Researcher: The target is flavin reductase from Micromonospora.

Target sequence: MSRPRRVETPYPDPGTPEAHVPRRPGWECAGCGLDWPCLDRRRRLLAEYAGNRIALAVLLASYMMDALAERPDLPAAGLRTRFLSWLPRRF

Starting binder: MNVDFKNATVEDLDRLWKERPKEMFEAMLPIMRKTREKLESSPGMSGNEAFLEALRELKIPKRIYKRMMKLFKEIFELLVNQ

The predicted pose of the binder on its target:
């Protein structure tokens, strides 16, 4: 059994029960089945990128653009909120 | 839209962002995708390192790196504030 890591280090995080990565092209979370990024993934990304707001925003905006292209059936404003609204404005 | 980052000055980027913000955002997308590739392929790399490495791989001149980082922050602030 294998699962991707939430922070992309070479070692699995032993505290992570499931890989919370997006399935493509649907963009549901592979670990919990909810819309990606799920709440667990958001929390972990905020911790990993604490103090590095620009990098986190680059990551999420680039994933949002992929989701826009792969899910043209979904409203664009909804995807923007889903990927970006929870990002910190400053740190 | 084609922004010529290789020849652009900081002043050019300021002007283009002010006058043509949609086109500037679209020009940033390939850089953002490259940054994501670096983050995903290099465990332990910080986001700032990944962005700078993406700029280096795309042969963006170092003289505009600070402005490029600021530009993305400005784009992100706009997107989040709606």
């Amino acid at each position: 059994m294998s699962r991707p890591r939430r922070v992309e280090t070479p070692y699995p995080d032993p505290g992570t029960p499931e890989a919370h990565v997006p399935r493509r092209p649907g963009w549901e979370c592979a670990g919990c089945g909810l819309d990606w990024p799920c709440l667990d993934r958001r929390r972990r990304l905020l911790a990993e990128y604490a103090g590095n707001r620009i990098a986190l925003a680059v990551l999420l905006a680039s994933y949002m653009m992929d989701a826009l292209a792969e899910r043209p059936d979904l409203p664009a404003a909804g995807l923007r909120t889903r990927f970006l609204s929870w990002l910190p404005r400053r740190f | 839209m084609n922004v010529d980052f290789k020849n652009a000055t900081v002043e050019d980027l300021d002007r283009l962002w002010k006058e043509r913000p949609k086109e500037m955002f679209e020009a940033m997308l390939p850089i953002m995708r490259k940054t994501r590739e670096k983050l995903e392929s290099s465990p332990g790399m910080s986001g700032n390192e990944a962005f700078l490495e993406a700029l280096r791989e795309l042969k963006i001149p170092k003289r505009i790196y600070k402005r490029m980082m600021k530009l993305f922050k400005e784009i992100f602030e706009l997107l989040v504030n709606q």

Modeller: Every structure and binding outcome here is a computed prediction, not an assay measurement.

Researcher: What does G47→A do, in the binder's third helix?

Modeller: The starting binder has no reliable placement, so the glycine's contacts are unknown. The mutant is predicted to bind far better and becomes the template. A47 rests against target V58. Its methyl group probably adds hydrophobic contact and steadies the helix.

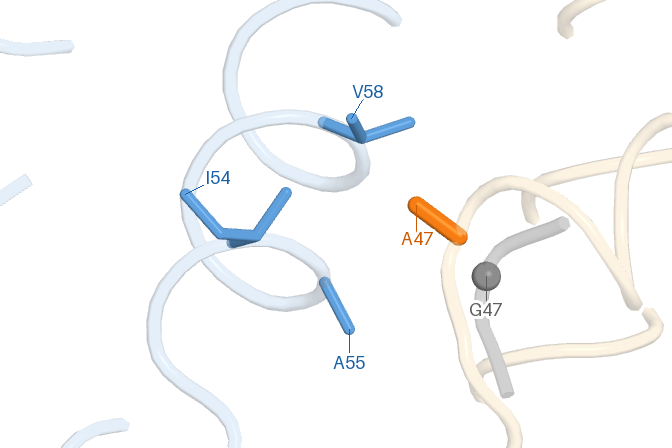
G47→A near target I54, A55 and V58, with old side chains gray, new ones orange and target residues blue. In every panel, a dashed line is a polar contact in that particular model; the description keeps to bonds found in a majority of the models.

Researcher: And N48→D + F72→Y?

Modeller: Binder N48 has no lasting target contact, while F72, in the fourth helix, meets target V58. Computed binding drops sharply. D48 stays clear and Y72 still reaches V58, so the contacts don't reveal the cause.

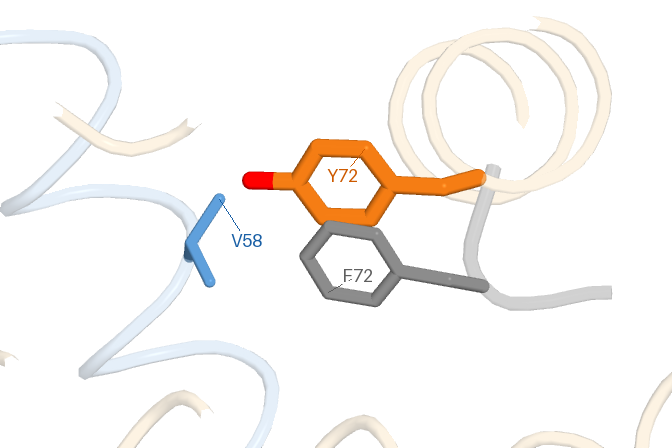
F72→Y beside target V58.

Researcher: What about R20→H + L71→I?

Modeller: Neither the loop arginine nor the helical leucine engages the target. The pair is predicted to be very damaging. The replacements stay clear too, but binder Q82 loses contact with target R80. The effect may be indirect, through the binder's fold.

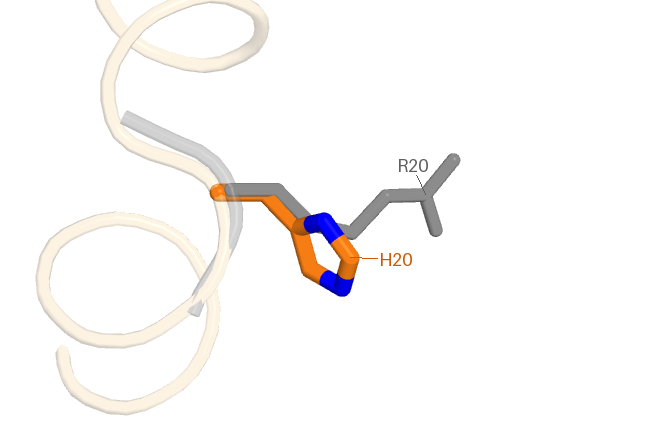
R20→H, with no target residue close enough to draw.

Researcher: How does F72→Y fare alone?

Modeller: The phenylalanine lies against target V58. This mutation is predicted to be strongly deleterious by itself. Tyrosine keeps that contact, but binder M32, A47 and L79 part from target M65, V58 and M64, respectively. The added hydroxyl may unsettle this template's hydrophobic packing.

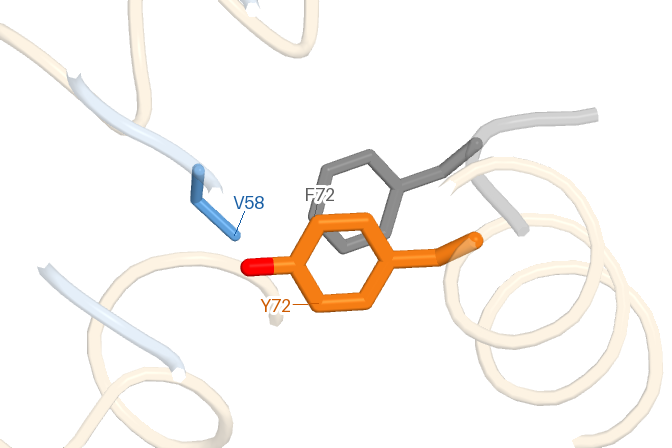
F72→Y next to target V58.

Researcher: What happens with R33→I + R36→L + L39→D + L79→F?

Modeller: Both arginines, in the second helix, form salt bridges with target D66, and R36 also hydrogen-bonds to target S62. Binder L39 covers target A55, V58 and L59, while L79 touches target M64 and M65. Predicted binding is far worse, with no dependable placement. Removing salt bridges and pushing a charge into a hydrophobic patch are both plausible causes, but neither is isolated.

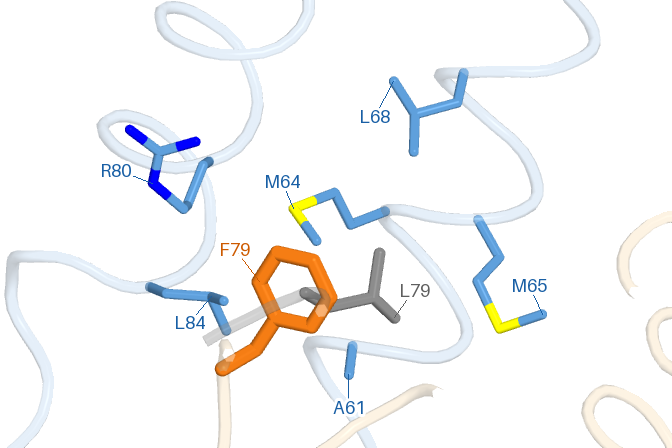
L79→F among target A61, M64, M65, L68, R80 and L84.

Researcher: And M68→L, in the fourth helix?

Modeller: The methionine makes no persistent target contact. Computed binding falls steeply. Leucine makes none either, yet the binder shifts: A47, F72 and F76 gain target A55, A57 and L87, respectively, while M32 loses target M65 and L39 loses target Y49 and V58. The branched side chain may alter how the binder's helices fit together.

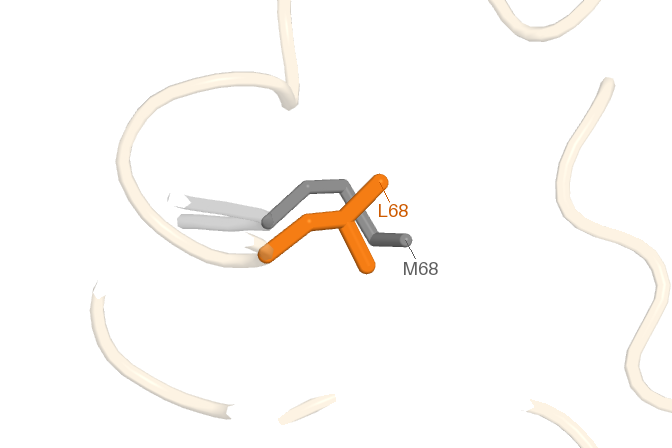
M68→L, with no target residue within drawing range.

Researcher: What about L29→K + A47→K + R63→N + L79→I?

Modeller: Binder L29 touches target M65, A47 touches target V58, and L79 meets target M64 and M65. Binder R63 has no target partner. The set is predicted to be highly damaging, leaving no trustworthy arrangement. Lysines probably suit those nonpolar sites poorly, though any of the mutations could contribute.

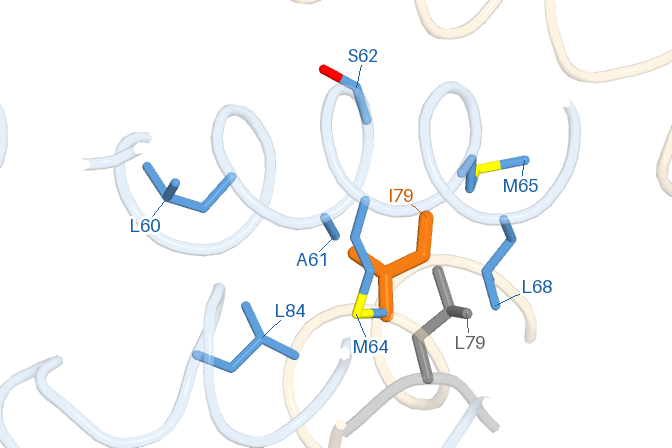
L79→I near target L60, A61, S62, M64, M65, L68 and L84.

Researcher: What comes of K66→P + E77→N?

Modeller: Both sit in the fourth helix without engaging the target. Together they are predicted to be beneficial, and this mutant becomes the template. The new residues also stay off the target, but binder M32 gains a backbone hydrogen bond with target S62. Proline restricts the backbone and might adjust the helix, but its share can't be separated from the asparagine's.

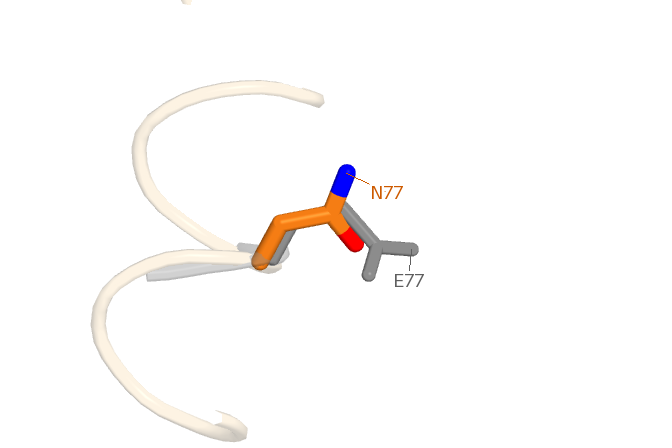
E77→N, with no target residue near enough to show.

Researcher: And L29→V + R36→F?

Modeller: Binder L29 leans on target M65. Binder R36 lies along target S62 and Y63, hydrogen-bonding to S62 and pairing with D66, despite the target's positive R24 nearby. The mutant is predicted to bind much worse, and its placement becomes uncertain. Phenylalanine cannot reproduce those polar bonds, and the shorter valine may miss M65. Either could be responsible.

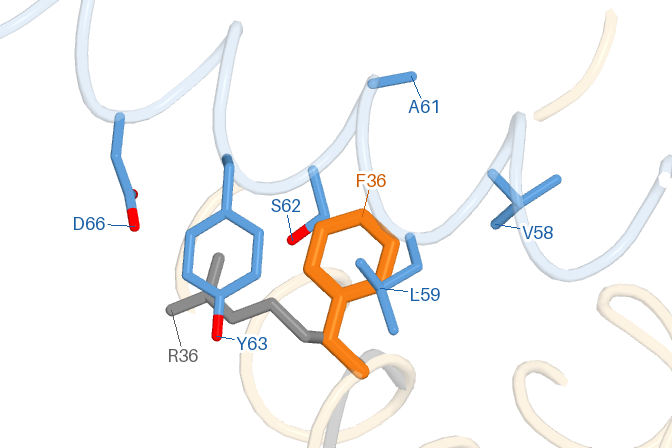
R36→F near target V58, L59, A61, S62, Y63 and D66.

Researcher: What does F72→Y do on this template?

Modeller: F72 still sits against target V58. Here the mutation is predicted to be neutral, and the template stays. Y72 retains V58, although binder M32 loses its bond to target S62 and L39 loses target V58. The hydroxyl's cost apparently depends on the rest of the binder.

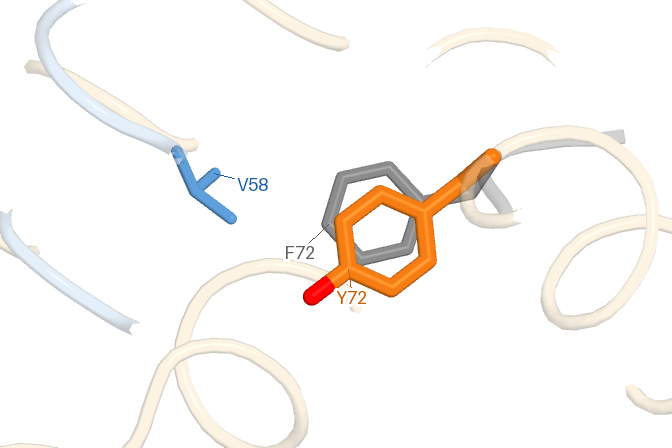
F72→Y alongside target V58.

Researcher: How about A8→M + S41→A + S46→G + K73→H?

Modeller: Positions 8 and 46 are in loops, 41 and 73 in helices, and none holds a target contact. Computed binding goes up, making this the template. Only G46 reaches the target, just grazing N52. Glycine may ease the loop's turn and alanine may favor its helix, but the gain belongs to the group.

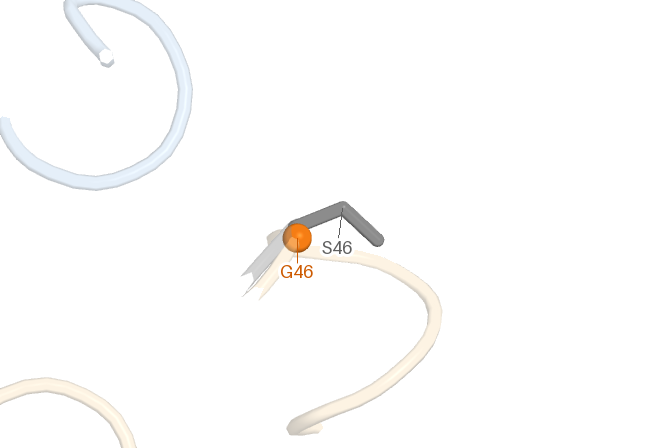
S46→G, with no target residue drawn nearby.

Researcher: And F72→Y with those carried forward?

Modeller: The ring's partner remains target V58. The swap is predicted to be tolerated, with no clear gain, so the template keeps phenylalanine. Y72 holds V58, and binder L79 picks up target A61. The hydroxyl finds no evident bonding partner on the target.

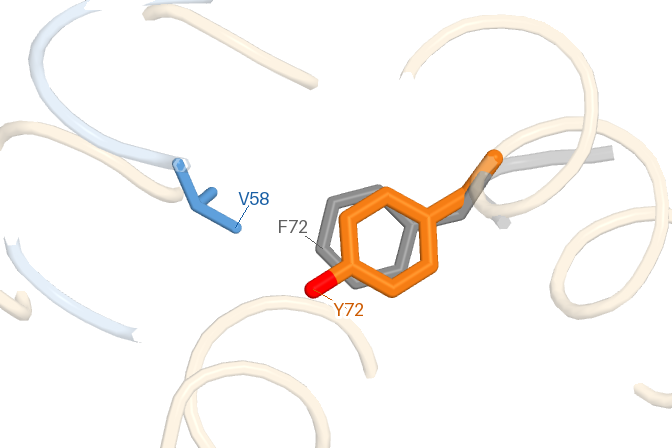
F72→Y and target V58.

Researcher: What about M8→A + G46→S + A47→G + P66→K?

Modeller: These restore starting residues. Binder M8 and P66 are off the target, G46 brushes target N52, and A47 meets target V58. The reversal is predicted to be severely deleterious. S46 still skims N52, and G47 trades V58 for a backbone hydrogen bond with N52. Binder T35 gains target V58, and F72 and F76 gain target I54, but F25 loses target L68 and M32 loses target S62 and M65. This fits a role for alanine's methyl in seating the binder, without isolating it.

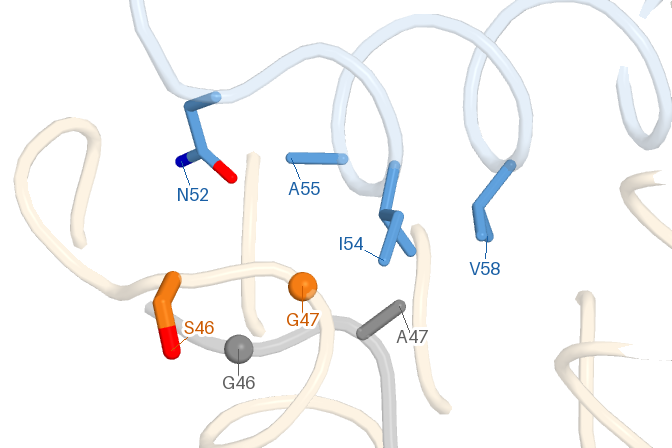
A47→G + G46→S near target N52, I54, A55 and V58.

Researcher: And Y65→H, in the fourth helix?

Modeller: The tyrosine has no regular target partner. Computed binding is essentially unchanged, and the template stands. Histidine has no partner either, and a backbone hydrogen bond with target R80 passes from binder Q82 to L79, apparently an even trade.

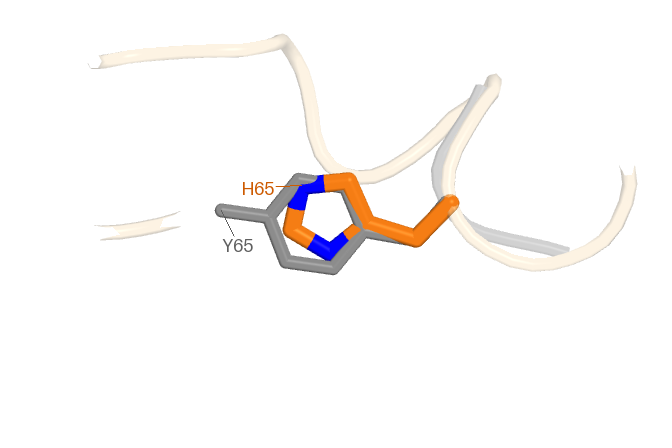
Y65→H, with no target residue in drawing range.

Researcher: What happens with M45→S + K70→E + F76→Y + L79→I?

Modeller: Binder M45, in a loop, forms a backbone hydrogen bond with target N52, and K70 is uninvolved. Binder F76 covers target A57, V58 and A61, and L79 meets target M64 and M65. The mutant is predicted to bind worse. S45 keeps the bond and E70 stays clear, but Y76 loses A61 and I79 exchanges M64 for A61. Binder F25, R33 and L39 also slip from target L68, D66 and L59, respectively. Reshaping the fourth helix's hydrophobic face may loosen the second helix, though no single mutation can be blamed.

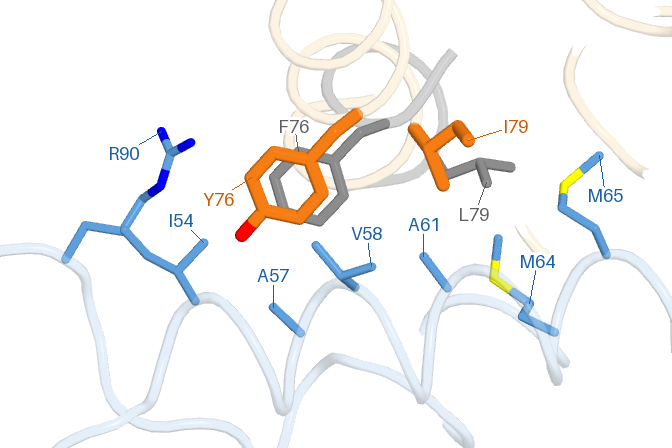
L79→I + F76→Y near target I54, A57, V58, A61, M64, M65 and R90.

Researcher: And R67→I?

Modeller: This fourth-helix arginine doesn't engage the target. The change is predicted to be neutral and isn't kept. Isoleucine makes no contact either, suggesting the charge matters little here.

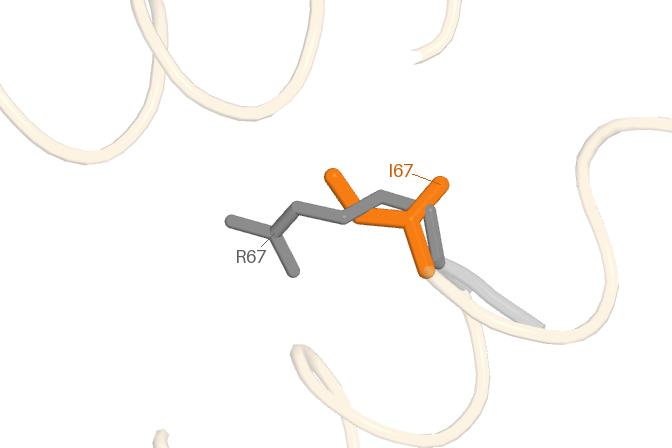
R67→I, with no target residue close enough to include.

Researcher: Which design comes out best overall?

Modeller: The template carrying A8→M + S41→A + S46→G + G47→A + K66→P + K73→H + E77→N. It is predicted to bind far better than the start, with a confidently modelled interface.

Final binder: MNVDFKNMTVEDLDRLWKERPKEMFEAMLPIMRKTREKLEASPGMGANEAFLEALRELKIPKRIYPRMMKLFHEIFNLLVNQ

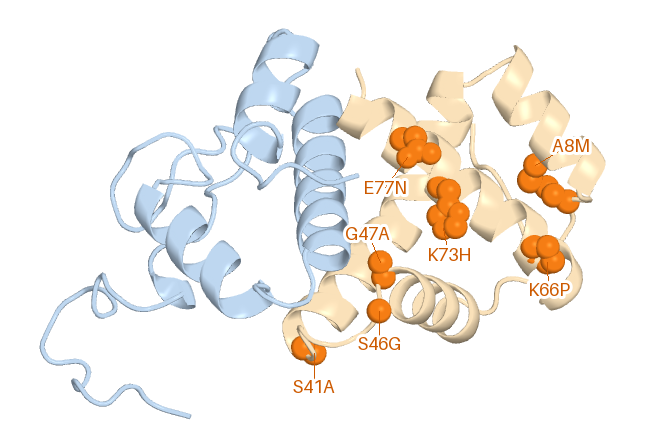
The whole final complex, with the target pale blue, the binder pale orange and side chains differing from the start as orange spheres.

Researcher: What does this target want from a binder?

Modeller: The predictions favor nonpolar side chains along the target helix bearing V58 and M65. At V58, that means the binder's small A47, the clearest single gain, alongside L39, F72 and F76. Around M65, it means binder F25, L29, M32, I75 and L79.

They also favor polar partners beside that strip: binder R33 and R36 for target D66, R36 for target S62, and E40 for target Y63. Backbone hydrogen bonds link binder P43 and M45 to target N52, and Q82 to target R80. Several of these roles rest on modelled contacts alone.

The predictions argue against charges at binder positions 29, 39 and 47 and against replacing the interface arginines, though that evidence comes from combined mutations. Tyrosine at 72 is neutral at best. Residues off the interface also need care: the favored design keeps M68 and gains from grouped changes that scarcely contact the target.